# Reading the interface between a minibinder and a thioredoxin

The target is a thiol-disulfide isomerase/thioredoxin from Pseudomonadota: MKNIKVLGTGCANCNATMKLIEETAKAKGVEIQLEKVEDMAAILGYGVMSTPGVVIDGKVVHAGGVPSKGAVEGWVGGAESCCGCCGKE

The starting design is a 76-residue minibinder: SPEEFDEEVVREVERLAREYGFRYGRERLREDGEVYFYYIFFDEDGDLFYVRASRDTSREEIIRLAREALEEARRQ

Predicted complex (target, then binder):
């Protein structure tokens, strides 16, 4: 079971990211632990350069913009089949 | 105090943020015994981005990094 944190101050993109991850996990039948981090000091402490950020098992895998469906599928469905995070542009 | 924000830098960065149309914030964090200064910008969606500086980061470098971040964000 992966522990996934979405970093953001409650913005629309952060909520969209949460929803995409939750929906993807449900669609794949994968159990995840999903939580939102809204505290500024905590967000900065993870070392992301922008929000929304995604942290999986203590590692930052995404920062900036809503992640792609493909990235989320890789994180949820077996992390190593996707090259990890990355804003594709 | 070397562990406090340089208020002249803060005023200049805030002016830049306003010039580029971004809301501005700041935060100071102690990490592994060292103090870091965060110059934080918020876009229209409420998402943040920032420049992190240490006490060793020059005024000129902070301003340069802030301008680069703001220009990049505006082009998006």
């Amino acid at each position: 079971m992966k522990n996934i944190k979405v970093l953001g101050t409650g913005c629309a993109n952060c909520n969209a990211t949460m929803k995409l991850i939750e929906e993807t996990a449900k669609a794949k039948g994968v159990e995840i632990q999903l939580e939102k981090v809204e505290d500024m000091a905590a967000i900065l402490g993870y070392g992301v350069m922008s929000t929304p950020g995604v942290v999986i098992d203590g590692k930052v895998v995404h920062a900036g913009g809503v992640p792609s469906k493909g990235a989320v599928e890789g994180w949820v469905g077996g992390a190593e089949s996707c090259c990890g995070c990355c804003g594709k542009e | 105090s070397p562990e406090e924000f340089d208020e002249e830098v803060v005023r200049e960065v805030e002016r830049l943020a306003r010039e580029y149309g971004f809301r501005y914030g700041r935060e100071r964090l102690r990490e592994d015994g060292e103090v870091y200064f965060y110059y934080i910008f918020f876009d229209e969606d409420g998402d943040l981005f920032y420049v992190r500086a240490s006490r060793d980061t020059s005024r000129e470098e902070i301003i340069r990094l802030a301008r680069e971040a703001l220009e990049e964000a505006r082009r998006q």

The site includes a largely hydrophobic helical patch (target Met40, Ala41 and Leu44), a loop running from target Val48 to Pro52, and a more polar corner around target Thr9, Cys11 and Asn13. The binder faces it with three strands, the third lying along the loop. Below, residues belong to the binder unless labelled as the target's, and "the template" is the best design so far. All structures and binding outcomes here come from computation, not experiment.

## 1. Gly46Asn

For binding to the target, Gly46Asn is predicted to be neutral. Gly46, on the third strand, hydrogen-bonds to target Thr9 through its backbone. Asparagine keeps that bond, and its side chain adds no steady contact. The template stays.

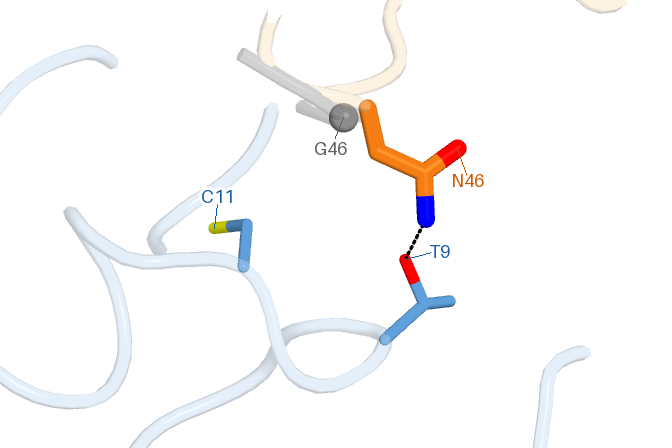
Gly46Asn, with the old residue in gray, the new side chain in orange, and target Thr9 and Cys11 in blue. The close-ups each come from a single predicted structure, whose polar contacts are dashed; the discussion ignores those that don't recur across predictions.

## 2. Leu48Asn

Grafting Leu48Asn onto the template loosens its predicted grip. Leu48, on the third strand, rests against target Met40 and Thr51 and pairs its backbone with the latter. The variant has no reliable bound arrangement and is dropped. Asparagine is close to leucine in size, so the likely problem is a polar amide in a greasy spot.

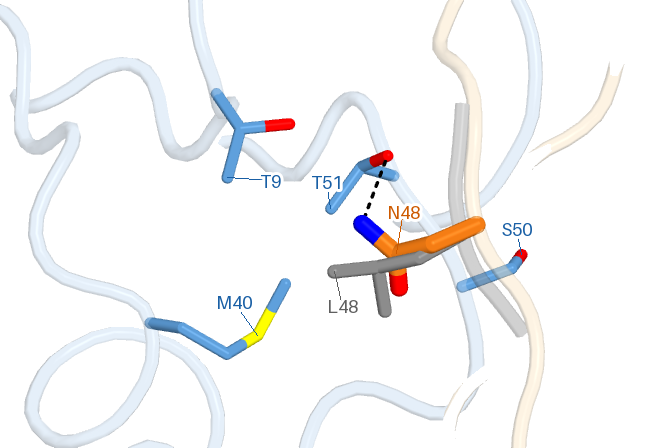
Leu48Asn beside target Thr9, Met40, Ser50 and Thr51.

## 3. Glu3Pro

If Glu3Pro goes ahead, the variant is expected to match the template. Neither residue makes steady target contact from this N-terminal loop. The hydrogen bond from Asp47 to target Thr51 disappears at no evident cost, suggesting it is dispensable. Glu3 stays.

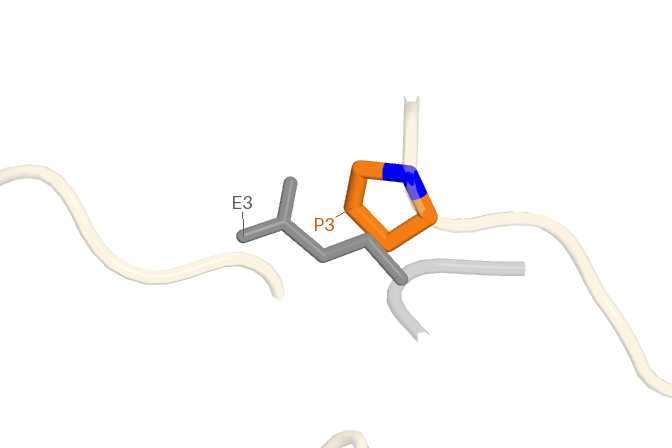
Glu3Pro, with no target residue near enough to draw.

## 4. Gly25Asp and Tyr50Val

By the model's reckoning, the variant with Gly25Asp and Tyr50Val is a stronger binder than the template. On the third strand, Tyr50 lies against target Leu44, Val48 and Met49 and hydrogen-bonds to the backbone of target Val48. Val50 gives up target Val48, keeps the other packing and pairs backbone to backbone with target Met49. Nearby, Leu48 gains target Ser50 and Arg52 gains target Met49, while Asp47 loses its hydrogen bond to target Thr51.

Valine favors strand conformations, and its smaller size may let the backbones settle together. Position 25, on the first strand, has no steady target contact either way, but its contribution cannot be separated out. Both mutations enter the template.

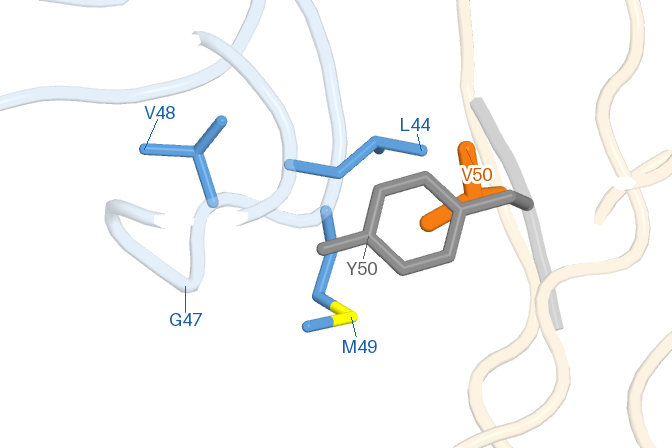
Tyr50Val with target Leu44, Gly47, Val48 and Met49.

## 5. Tyr38Phe, Phe42Ile, Asp45Tyr and Asp47Trp

Here's the takeaway for Tyr38Phe, Phe42Ile, Asp45Tyr and Asp47Trp together: predicted binding deteriorates sharply. In the template, second-strand Tyr38 and Phe42 cover target Leu44 and Met40 respectively, loop residue Asp45 grazes the polar corner, and Asp47 hydrogen-bonds to target Asn13. The variant cannot be placed with confidence. Bulky aromatics may crowd the corner, but no single mutation can be blamed, and none is kept.

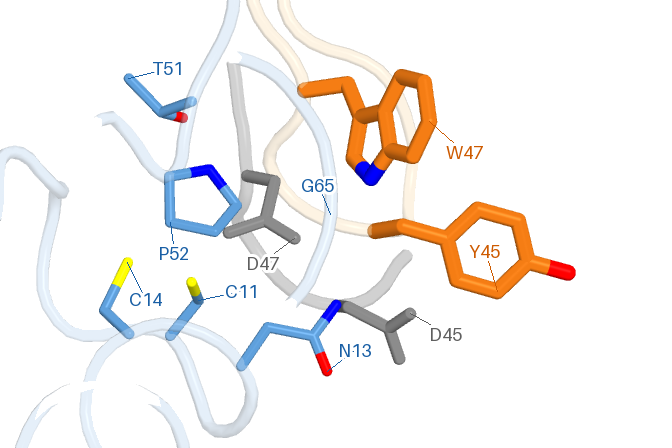
Asp47Trp and Asp45Tyr near target Cys11, Asn13, Thr51 and Pro52.

## 6. Asp45Gly

Predicted affinity after Asp45Gly is essentially unchanged. Asp45 only brushes target Cys11, Ala12 and Asn13, and glycine still brushes the first two. The carboxylate seems to contribute little here, and the template is retained.

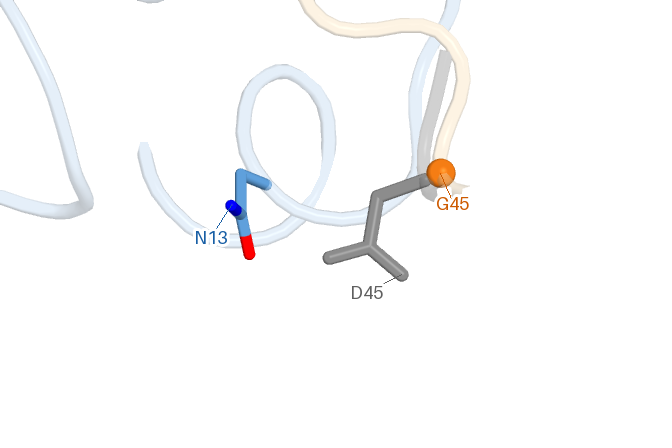
Asp45Gly beside target Asn13.

## 7. Asp47Leu

Asp47Leu is computed to be detrimental to binding. Asp47, on the third strand, sits among target Cys11, Asn13 and Thr51, hydrogen-bonding to the asparagine. Leucine has a similar branched shape but cannot make that side-chain bond, which may be why its binding mode is uncertain. Asp47 stays.

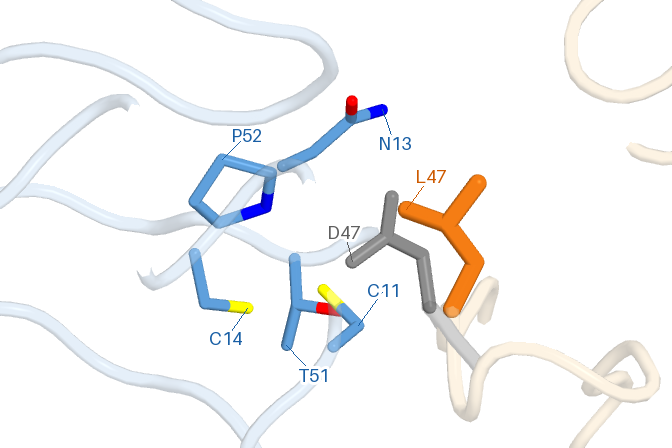
Asp47Leu among target Cys11, Asn13, Cys14, Thr51 and Pro52.

## 8. Tyr38Arg

Putting Tyr38Arg into the template weakens its modelled hold. Arginine still reaches target Leu44, but Glu27 and Leu29 both lose that residue, and Leu48 loses target Ser50. The aromatic ring probably organizes the surrounding packing better than a flexible, charged chain does. Tyr38 is kept.

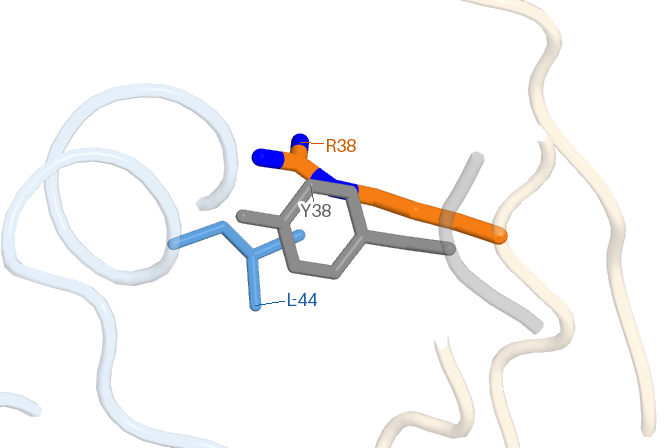
Tyr38Arg next to target Leu44.

## 9. Asp45Ser

With Asp45Ser, the variant is expected to equal the template, which stays. Serine skims target Cys11, Ala12 and Asn13 just as aspartate does, again suggesting that the charge matters little. Leu48 slips off target Ser50 without a clear penalty.

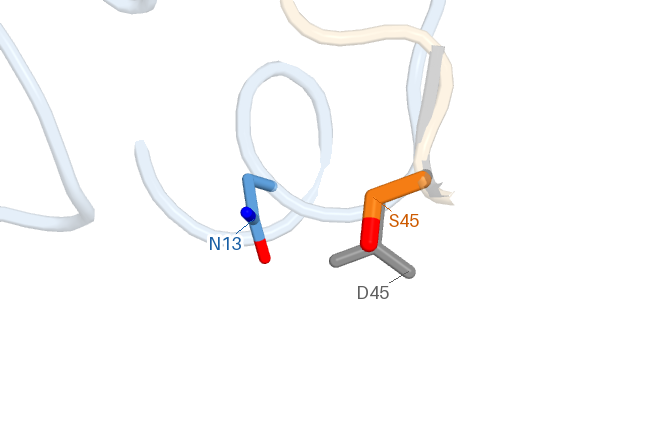
Asp45Ser beside target Asn13.

## 10. Asp47Tyr

The Asp47Tyr variant is modelled as a far weaker binder and is discarded. It removes the carboxylate that bonds to target Asn13, and no dependable complex emerges. The loss is larger than with leucine, plausibly because tyrosine also forces a big ring into the space by target Cys11 and Thr51.

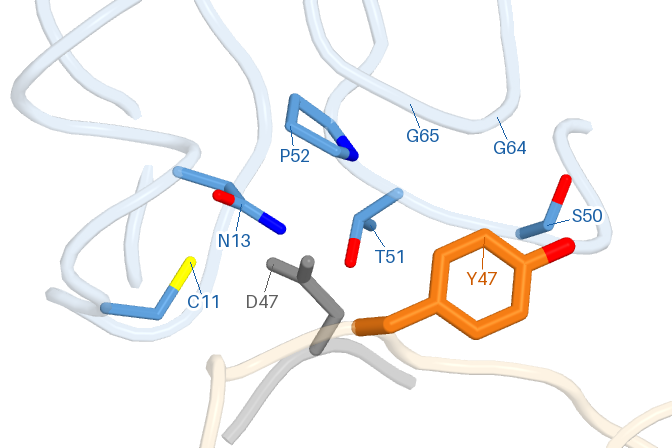
Asp47Tyr near target Cys11, Asn13, Ser50, Thr51 and Pro52.

## 11. Phe42Tyr, Asp45Phe, Asp47Tyr and Phe49His

For Phe42Tyr, Asp45Phe, Asp47Tyr and Phe49His, the upshot is a steep fall in predicted binding. The residues replaced face target Met40, the polar corner and, for third-strand Phe49, target Ser50. The variant's placement is too uncertain to read new contacts. Asp47Tyr is very damaging alone and could account for the result, so we learn little about the others. All are dropped.

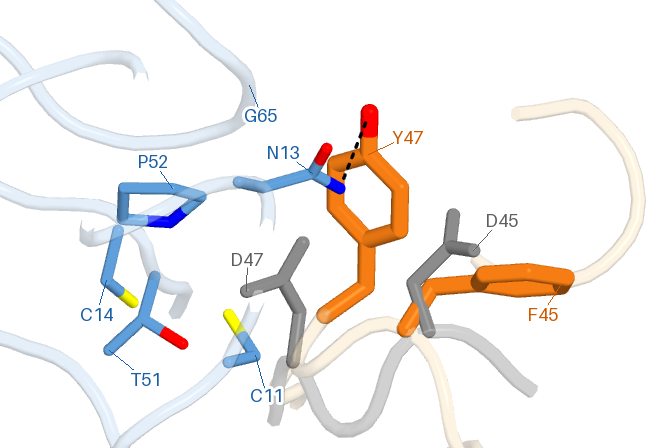
Asp47Tyr and Asp45Phe near target Cys11, Asn13, Thr51 and Pro52.

## 12. Arg52Met

Computed affinity after Arg52Met is about the same. Both side chains lean on target Met49 from the third strand, so arginine's aliphatic stem may matter more than its charge. Phe49 loses touch with target Ser50, and the template keeps Arg52.

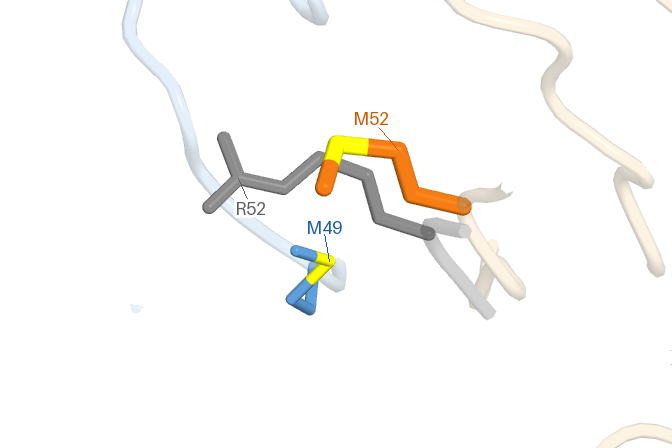
Arg52Met alongside target Met49.

## 13. Asp45Trp

For target binding, Asp45Trp is predicted to be neutral. Even tryptophan makes only glancing contact with target Cys11, Ala12 and Asn13, so the side chain probably points mostly into solvent. It is not adopted.

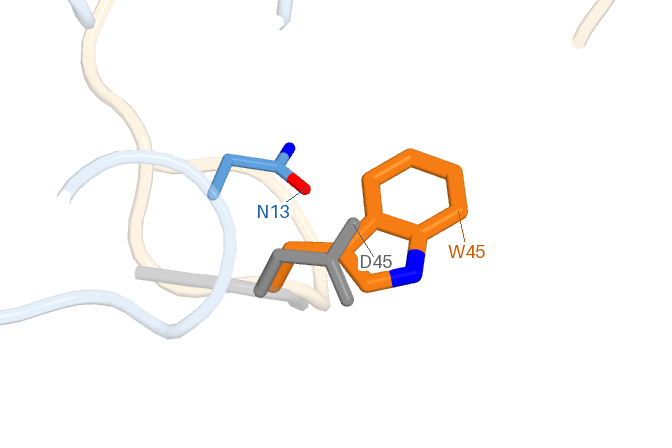
Asp45Trp beside target Asn13.

## 14. Glu27Tyr

Grafting Glu27Tyr onto the template improves its predicted grip. From the first strand, Glu27 reaches only target Leu44, whereas Tyr27 spreads over target Met40, Ala41 and Leu44. A broad ring likely suits this hydrophobic patch better than a carboxylate. Although Val50 loses its contact with target Leu44, this variant becomes the template.

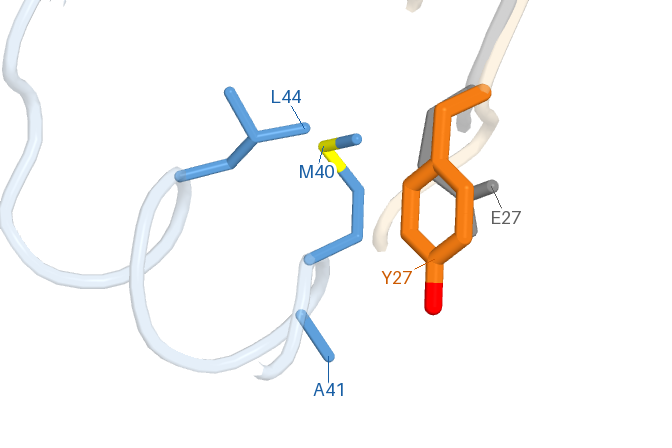
Glu27Tyr facing target Met40, Ala41 and Leu44.

## 15. Tyr24Phe, Glu31Ile, Leu48Met and Phe49Tyr

If Tyr24Phe, Glu31Ile, Leu48Met and Phe49Tyr go ahead, the template is predicted to be outperformed. Met48 preserves leucine's packing against target Met40 and Thr51 and its backbone bonding to the latter, while Tyr49 stays on target Ser50. On the first strand, position 24 remains out of contact and position 31 gives up a faint touch on target Gly45.

Val50 regains target Leu44, but Gly46 loses its bond to target Thr9, and Asp47 no longer rests against target Cys11 or Thr51. These contacts do not explain the gain, so credit goes to the set, which is carried forward whole.

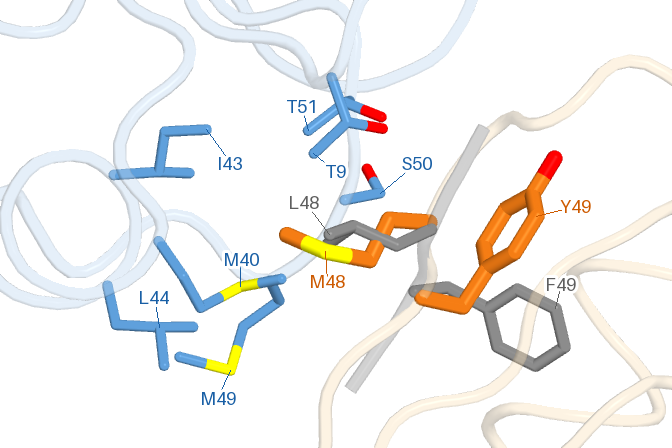
Leu48Met and Phe49Tyr near target Met40, Ile43, Ser50 and Thr51.

## 16. Asp45Gly

On the current template, Asp45Gly gives a stronger modelled binder and is kept. Where Asp45 merely grazes target Cys11 and Ala12, Gly45 forms a backbone-to-backbone hydrogen bond with target Ala12. Glycine's flexibility may let the loop turn toward that partner. The same mutation is neutral in variant 6, so its benefit apparently depends on mutations adopted since.

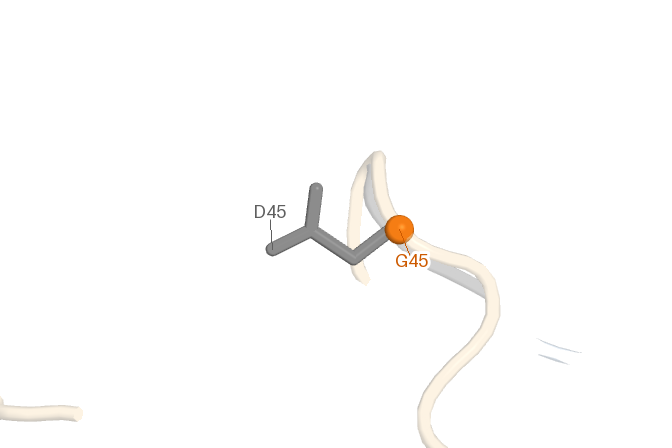
Asp45Gly, with no target residue close enough to be drawn.

## 17. Ser1Glu, Gly45Asp, Met48Phe and Tyr49Phe

The takeaway for Ser1Glu, Gly45Asp, Met48Phe and Tyr49Phe is that predicted binding deteriorates badly. Position 1 has no steady target contact either way, and Phe49 still meets target Ser50. Asp45 forfeits the backbone bond to target Ala12, while Asp47 regains target Cys11. Phe48 keeps methionine's contacts and adds target Thr9 and Ile43.

Touching more of the target need not mean fitting it better. The lost loop bond and crowding by Phe48 are both plausible causes, but neither is isolated here. The template stands.

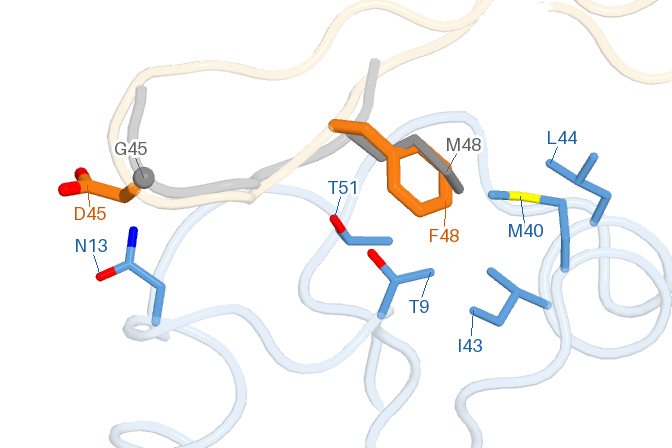
Met48Phe and Gly45Asp near target Thr9, Asn13, Met40, Ile43 and Thr51.

## 18. Leu29Tyr

Expected affinity after Leu29Tyr is reduced. Leu29, on the first strand, bridges target Ala41 and Leu44, while tyrosine holds only the alanine. Tyr27 also loses target Ala41, and second-strand Ile40 shifts from target Met40 to target Leu44. The larger ring seems to disturb its neighbors' fit, and it is rejected.

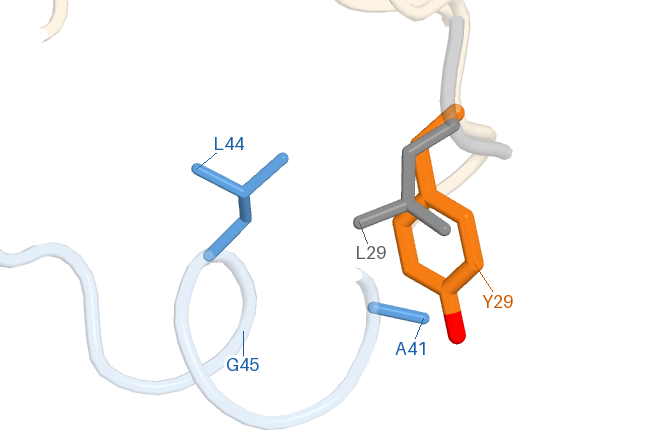
Leu29Tyr opposite target Ala41, Leu44 and Gly45.

## 19. Leu29Ser

Leu29Ser is predicted to be detrimental to binding. Small, polar serine loses target Ala41 and Leu44 and makes no steady contact in their place. Together with the tyrosine result, this suggests that the spot needs a medium-sized hydrophobic side chain. Leu29 stays.

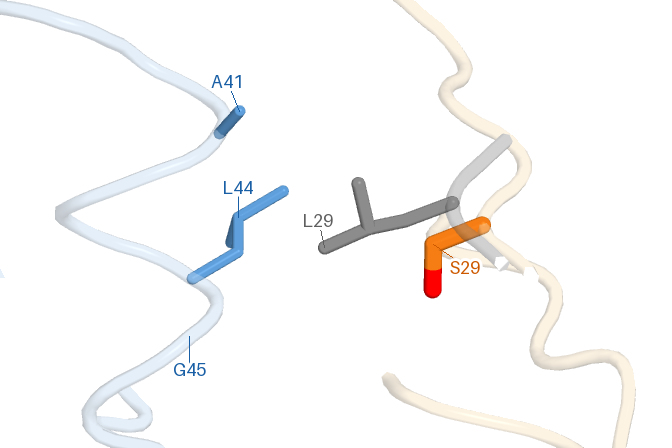
Leu29Ser opposite target Ala41, Leu44 and Gly45.

## What this target wants

The best design overall is variant 16, predicted to bind far better than the start, with a confidently modelled interface. It carries Tyr24Phe, Gly25Asp, Glu27Tyr, Glu31Ile, Asp45Gly, Leu48Met, Phe49Tyr and Tyr50Val.

Final sequence: SPEEFDEEVVREVERLAREYGFRFDRYRLRIDGEVYFYYIFFDEGGDMYVVRASRDTSREEIIRLAREALEEARRQ

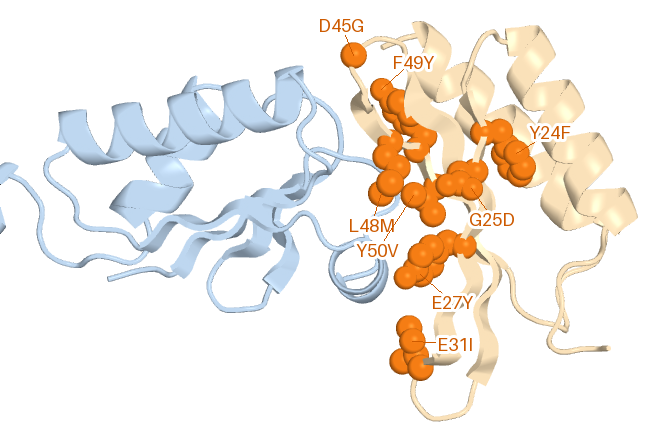
The final complex, with the target in pale blue, the binder in pale orange, and side chains that differ from the start as orange spheres.

The predictions favor a strand that pairs its backbone with target Met49 and Thr51, here through Val50 and Met48, with an aromatic residue at 49 against target Ser50. Leucine or methionine suits position 48. Over target Met40, Ala41 and Leu44, they favor a fitted hydrophobic cover made from Tyr27, Leu29, Tyr38 and Ile40. At the polar corner they favor Asp47 bonding to target Asn13. Position 45 tolerates varied side chains, but in the final context glycine allows a backbone bond to target Ala12.

The same predictions argue against leucine or a bulky aromatic at 47, asparagine at 48, arginine at 38, and either a large ring or a small polar residue at 29. Phenylalanine at 48 also deserves caution, although it appears only alongside other mutations.